Researcher: The binder covers a largely hydrophobic surface of helices, strands and loops on a saccharopine dehydrogenase NADP binding domain-containing protein from Peronosporaceae.

The target sequence is: MPSTRNVTDKRFDVVVYGATGFTGSLVARYVAAESESAVGNPSAIKWALAARSATKLTQVKEQLKTELPEVDPALIDAIPVVVADSSNEESLVQMVQQTKVVVSLVGPYKLYGELLIKACAENGGALL

The starting minibinder, 63 residues long, is: PKEELLKEFAEQFEKAIKEVKERKGPEVKDIVERVSKILIKAAKELLDLGYPYQFLHERILVV

Predicted structure:
């Protein structure tokens, strides 16, 4: 069972994994709208964008600026990113260890979700 | 049937939230509850675009 040290080591409340796909970028927009409107609020969700491509994650941030013109673009630029690949178990373990919750939008889920579920289970977690 | 699909999505989240409180405590339960409300908003837009919503409710992992 993870210790209290592991809880305090968690950088994020939520990681949106697969944020560069169509569904993932749409979900990321809703999370950004909620999270960036709560700046300075101690109950704000600490979150990160995640995908296998750092370049595409930068593109997601640029699209978010277009879709959320009411949000300061510097706040969108500051959204943390995590690079993780569904075929690289170590990258998935590194991602899972940084967060309390993963929202996984990488598809097809049955083909690419097995290593993520394994990494989650090995860190005391479960699929909801 | 969009409203029925969203109702089923919300019901599955309600069940999961109760389990999360027991297993992970109120902090993680609060996070999942807040995320589920966001995902329901996203699901409404996906359904309007013709996208299958069932993809979303199977996608939350608690660590």

Modeller: All structures and binding outcomes here are computed, and none is measured. The best design so far serves as each variant's parent.

Researcher: What does V32E/A42N/Y51W/V62L do? Binder V32 touches target V101 and L128, A42 meets V27 and Y30, Y51 meets F22, and V62 meets L128.

Modeller: It comes out far behind in the prediction, with no reliable binding pose. Placing polar side chains at 32 and 42 against hydrophobic partners may be responsible.

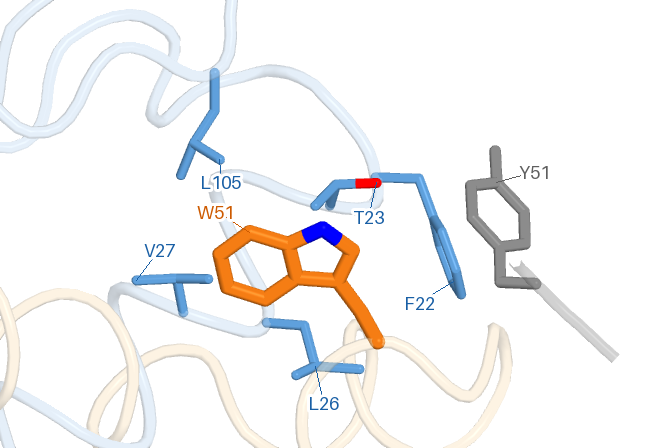
Y51W is overlaid on the parent's pose near target F22 and L26, with the old side chain gray, the new orange and target residues blue. Each close-up shows one of several predicted models, with close polar atoms joined by dashes; the text follows the consensus of the predictions, so the two can differ.

Researcher: And A10K/I38F/K41R/L61F? Binder A10 has no stable contact, I38 touches target Y30, V31 and E34, K41 meets Y30 and E34, and L61 grazes A126 and L127.

Modeller: This comes out ahead and becomes the parent. Binder F61 makes a backbone hydrogen bond with target V102 and packs against V102, S104, L116, I117, C120 and L127. F38 keeps its partners, while R41 keeps only Y30. Filling a hydrophobic pocket at 61 plausibly helps, though the mutation isn't tested alone.

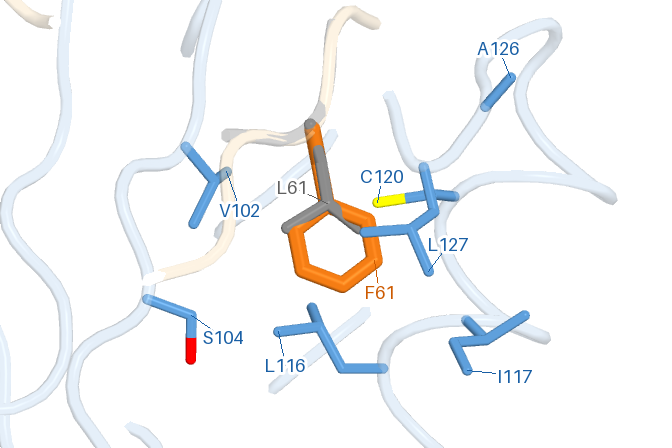
L61F is shown with target V102, L116, I117 and C120.

Researcher: What about D30E/I31F/K37D/E58M? Binder I31 rests against target D13, K100 and V101, and E58 against T23 and L105. The other two lack steady contacts.

Modeller: The prediction puts it ahead, so all four carry forward. Binder F31 reaches target V14, V31 and I45, trading partly charged surroundings for hydrophobic ones. M58 lies against L105, probably a better match for methionine than glutamate.

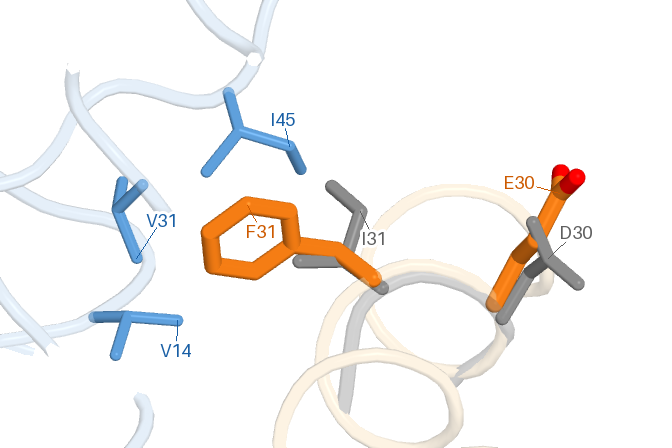
I31F and D30E appear with target V14, V31 and I45, the old binder overlaid on the new pose.

Researcher: Take A16G/K24V/R34E/V62Y. Binder A16 has no steady partner, K24 touches target K100, R34 forms a salt bridge with target E34, and V62's backbone bonds to A126.

Modeller: It falls far behind. Binder Y62 keeps the backbone bond, but V24 only brushes target V101 and the salt bridge disappears. Charge repulsion at 34 and a helix loosened by glycine could both contribute.

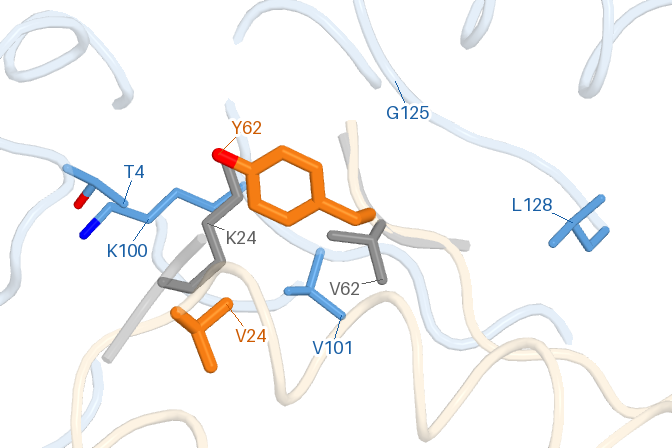
V62Y and K24V are drawn with target K100, V101 and L128.

Researcher: How does A16D/F31Y/F38I/V63A fare? Binder F31 occupies its hydrophobic patch, F38 now covers target L26, V27 and Y30, and V63 touches V96, C120 and N123.

Modeller: It comes out behind. Binder D16 meets target L128, Y31 turns to hydrogen-bond with D13, I38 loses L26 and V27, and A63 loses C120 and N123. Reduced hydrophobic burial is a likely cost.

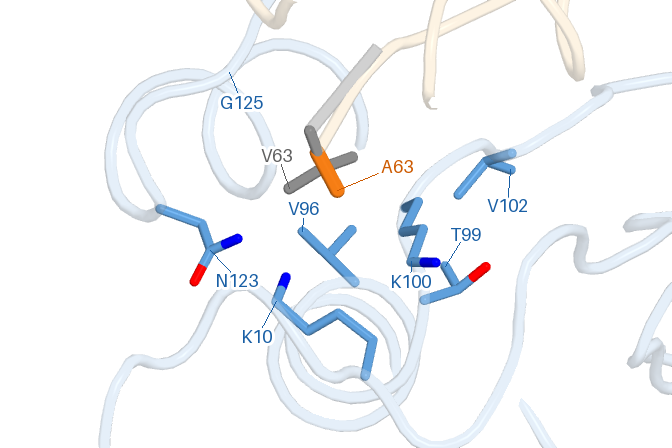
V63A is shown near target V96, K100 and N123.

Researcher: And P1S/R34K/L39N/L46E? Binder P1 has no steady contact, R34 holds its salt bridge, L39 touches target V27 and L105, and L46 touches F22.

Modeller: That lands far behind. Binder K34, N39 and E46 only skim those partners. Asparagine seems poorly suited to the hydrophobic site at 39, and lysine keeps the charge without keeping the bridge.

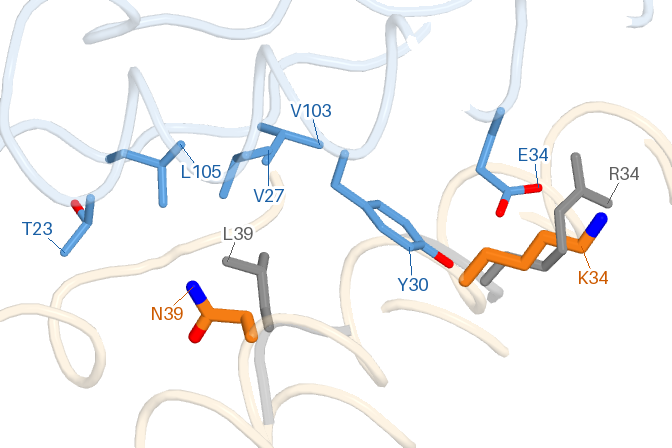
L39N and R34K appear with target V27, E34 and L105.

Researcher: What happens with Q12R/E19S/R23A/F38N? Binder Q12 and E19 graze target L128 and A126, R23 hydrogen-bonds to G124's backbone, and F38 lies on the target helix.

Modeller: The prediction leaves it far behind. Binder A23 loses the bond, and N38 bonds to target E34 but abandons L26 and V27. One new polar contact probably cannot replace the ring's packing.

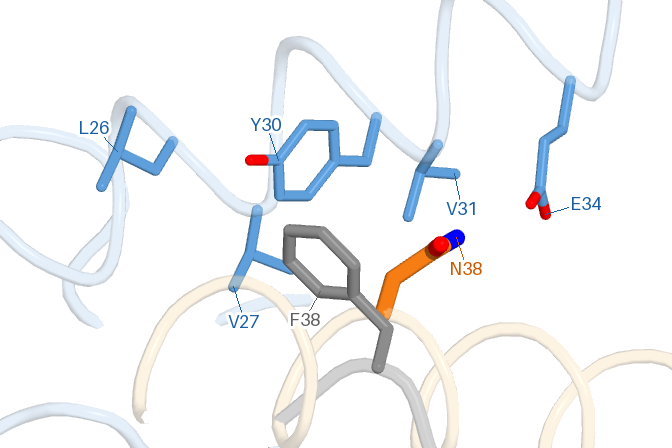
F38N is drawn with target L26, V27, Y30 and E34.

Researcher: Consider F31I/I60V/F61Y/V63A. Binder I60 skims target V101 to V103, while F31, F61 and V63 occupy their hydrophobic sites.

Modeller: It finishes far behind. Binder I31 returns toward target D13, V60 gains a backbone bond to L128, and A63 loses C120. Y61 stays in the pocket, where burying a hydroxyl may be costly.

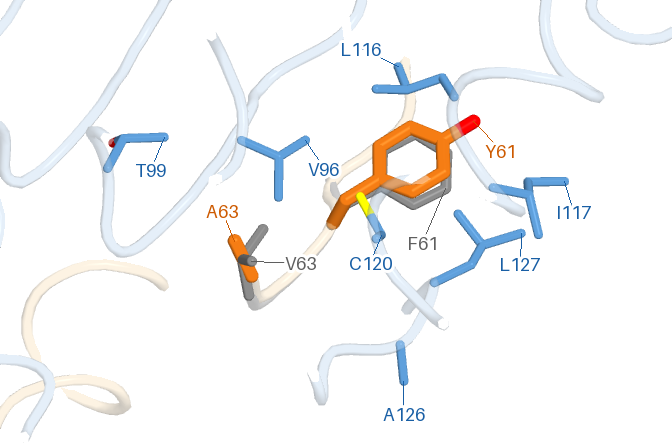
F61Y and V63A are shown with target V96, L116, I117 and C120.

Researcher: And E27K/R34I/R59K/V63N? Binder E27 grazes target I45, R34 pairs with target E34, R59 touches Y109 and bonds to S104's backbone, and V63 touches V96 and C120.

Modeller: This comes out far behind. Binder K27 and N63 gain hydrogen bonds to the target backbone, and K59 keeps its contacts. Those gains apparently fail to offset losing the salt bridge and the C120 packing.

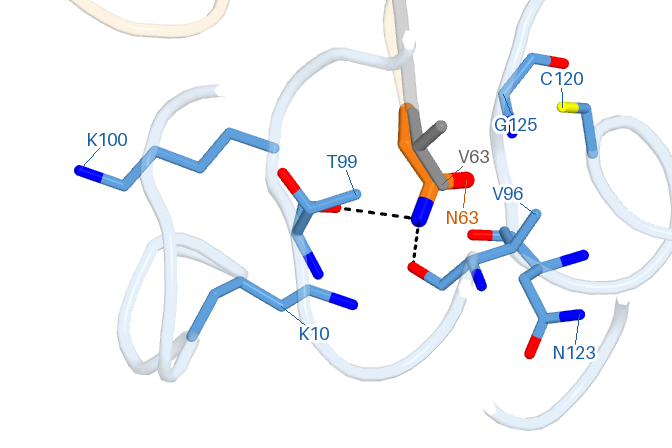
V63N appears among target V96, T99, K100 and C120.

Researcher: What of K15N/A16K/R34Y/L56A? Binder K15 and L56 lightly touch target L128 and T23, A16 has no steady partner, and R34 makes the salt bridge.

Modeller: It ends up behind. Binder K16 bonds to target L128, and Y34 bonds to S35 and touches I45. The missing bridge may matter, as may binder R23 losing target G124.

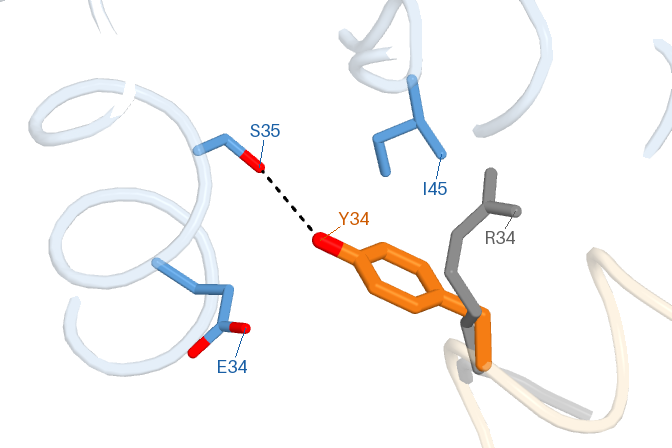
R34Y is shown with target E34, S35 and I45, the old binder overlaid on the new pose.

Researcher: How about E27W/F31V/V35W/F38I? Binder E27 brushes target I45, V35 touches V103, and both phenylalanines lie on hydrophobic patches.

Modeller: The prediction places it behind. Both tryptophans pack widely, with binder W35 reaching target V14, V31 and I45, the former partners of F31. The added bulk may simply replace existing packing, while binder I38 loses target L26.

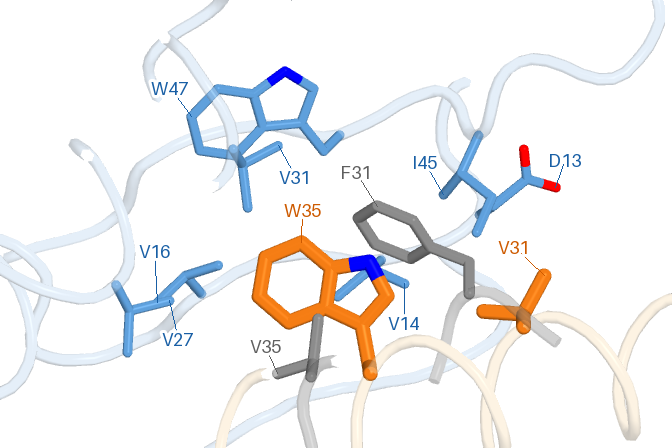
V35W and F31V are drawn with target V14, V31, I45 and W47.

Researcher: What does M58Q do alone? Binder M58 rests on target L105.

Modeller: It drops far behind. Binder Q58 still touches target L105, but an amide probably suits that leucine less than methionine's nonpolar side chain. Binder V63 also loses target C120 and N123.

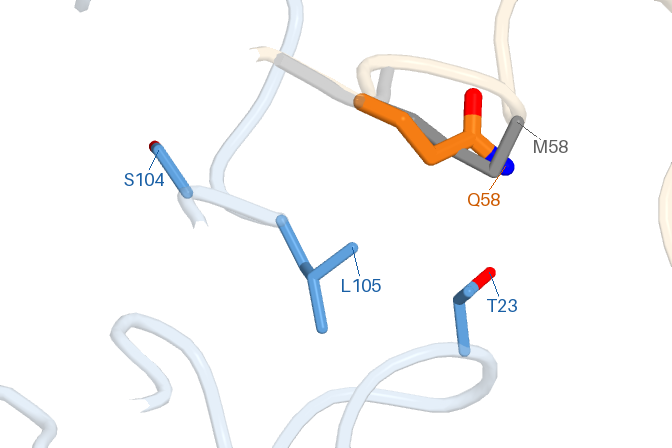
M58Q is shown beside target T23, S104 and L105.

Researcher: And K24S/V35I/F38I/R59Q? Those binder residues touch target K100, V103, the helix around V27, and Y109, respectively.

Modeller: It comes out far behind. Binder S24 loses contact, I35 shifts to target V14, I38 loses L26 and V27, and Q59 keeps its partners. Poorer seating of the binder's second helix is one possible reason.

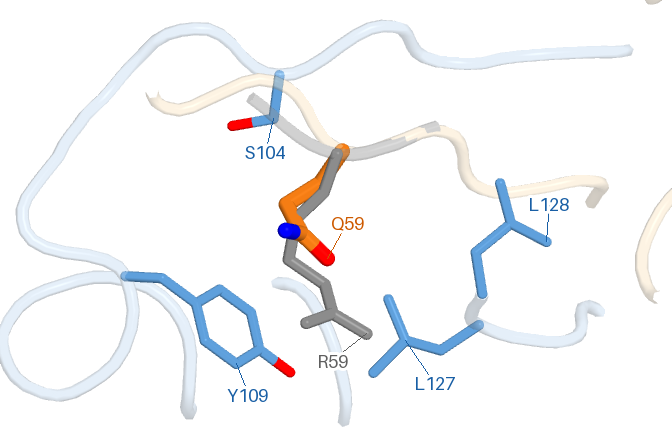
R59Q appears with target S104 and Y109.

Researcher: What about L46K? Binder L46 lies against target F22.

Modeller: It comes out about level, and the parent stays. Binder K46 still touches target F22, perhaps using its long hydrocarbon stem as a substitute for leucine.

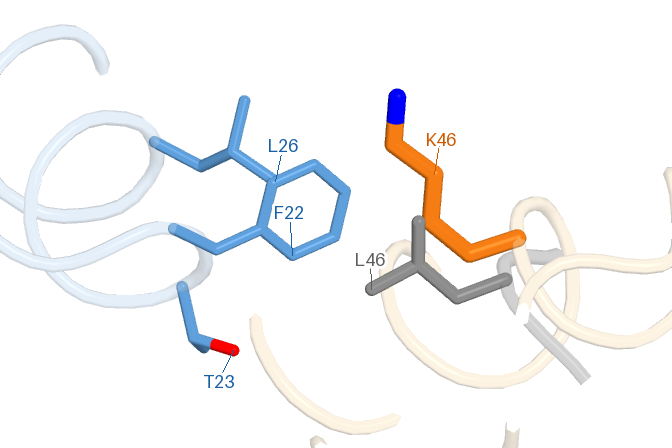
L46K is drawn with target F22, T23 and L26.

Researcher: And L56Y? Binder L56 makes only slight contact with target T23.

Modeller: The prediction puts it far behind. Binder Y56 finds no steady partner, and the contacts don't explain so large a loss.

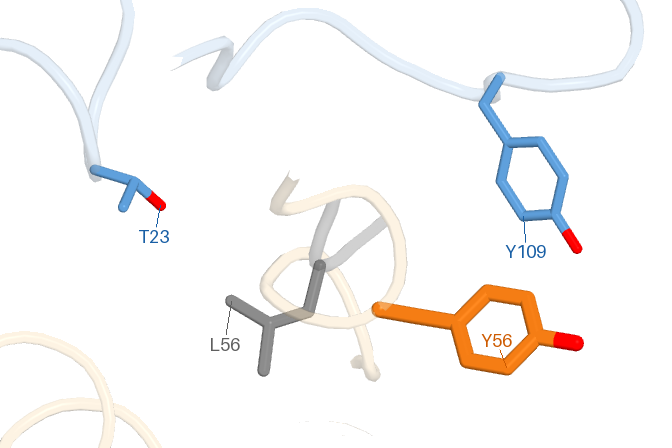
L56Y is shown near target T23 and Y109.

Researcher: Consider Q12M/V35S/L39I/L46I. Binder Q12 grazes target L128, V35 touches V103, L39 meets V27 and L105, and L46 meets F22.

Modeller: It falls far behind, without a dependable pose. Serine at a hydrophobic contact and two isoleucines, which favor helices less than leucine, could undermine the second helix.

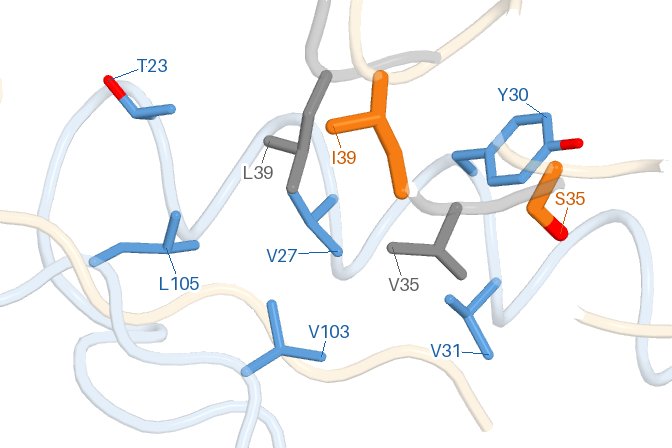
L39I and V35S are overlaid on the parent's pose near target V27, V103 and L105.

Researcher: What does K24N do? Binder K24 lies against target K100.

Modeller: It comes out ahead and becomes the parent. Binder N24 keeps that contact, while R23 gains target A126 and V62 gains L128. Removing a positive charge beside a lysine may help, but neutrality alone may be insufficient: valine and serine lose K100 in variants that fall behind.

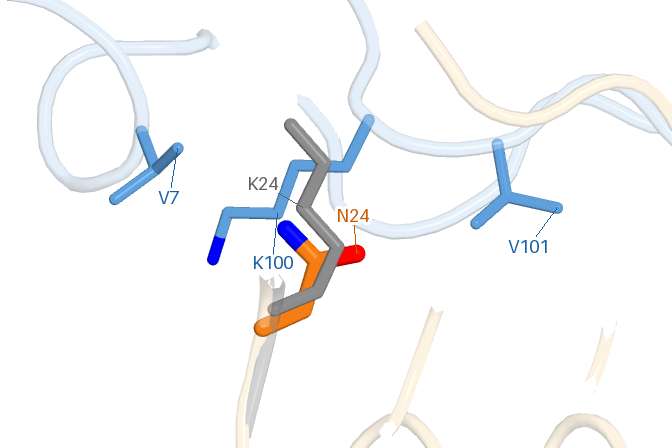
K24N appears with target V7, K100 and V101.

Researcher: And F31L/F38L/Y51F/V63I? Binder F31 and F38 hold their patches, Y51 touches target F22, and V63 touches V96 and C120.

Modeller: It lands behind, and the pose shifts. Binder F51 keeps target F22 and I63 adds contacts, but L31 loses V31 and I45, and L38 loses L26 and V27. Leucine may lack the rings' reach.

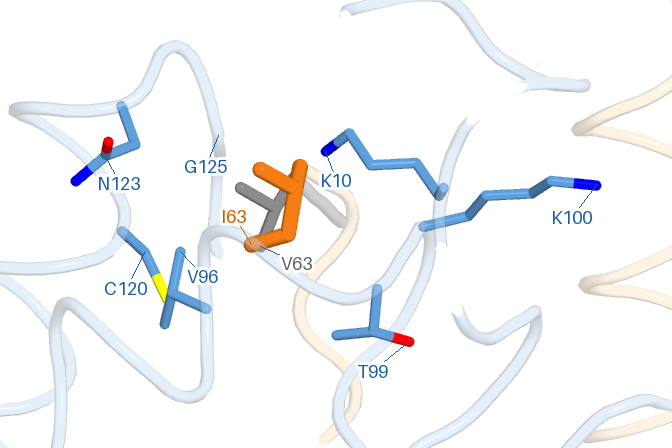
V63I is drawn with target V96, K100, C120 and N123.

Researcher: How does A16L/V28I/V62I/V63A fare? Binder A16 grazes target L128, V28 touches D13 and I45, V62 meets A126 and L128, and V63 meets V96 and C120.

Modeller: It comes out far behind. Binder L16 packs on target L128 and I28 adds K100, but I62 loses L128 and A63 loses C120. Binder V32 and V35 also leave the target strand, suggesting a looser fit.

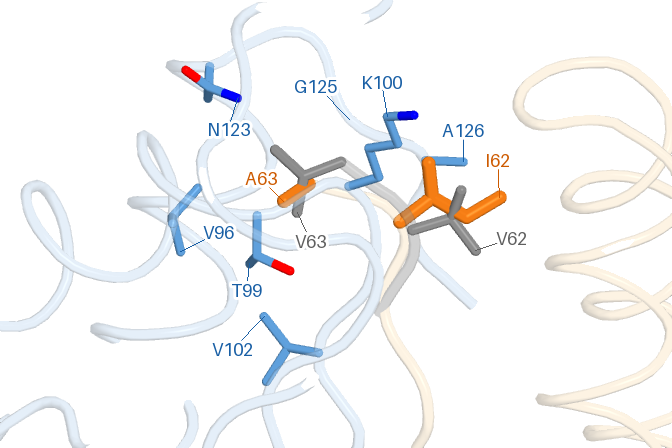
V63A and V62I are shown with target V96, K100 and A126.

Researcher: Which design is best overall?

Modeller: The one combining A10K/I38F/K41R/L61F, D30E/I31F/K37D/E58M and K24N. It comes out far ahead of the start, with a confidently predicted interface.

Its sequence is: PKEELLKEFKEQFEKAIKEVKERNGPEVKEFVERVSDFLIRAAKELLDLGYPYQFLHMRIFVV

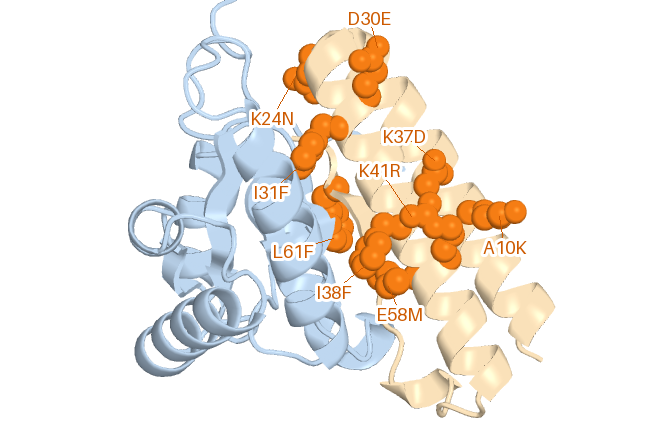
The whole final complex shows the target in pale blue, the binder in pale orange and side chains changed from the start as orange spheres.

Researcher: What does this target want from a binder?

Modeller: The predictions favor phenylalanine at binder 31 against target V14, V31 and I45, at 38 against L26, V27 and Y30, and at 61 beside L116, I117 and C120. Binder 59 and 61 to 63 supply backbone hydrogen bonds, with valine at 63 covering target V96 and C120. Hydrophobic V32, V35, L39 and M58 complete the binder's main packing surface.

Around it, they favor binder R34 against target E34, R23 toward G124, and N24 beside K100, while position 46 tolerates lysine. They disfavor glutamine at 58 and tyrosine at 56. Smaller side chains at 31, 38 or 63, and polar ones at the main hydrophobic contacts, also look worth avoiding, though that evidence comes mostly from combined mutations.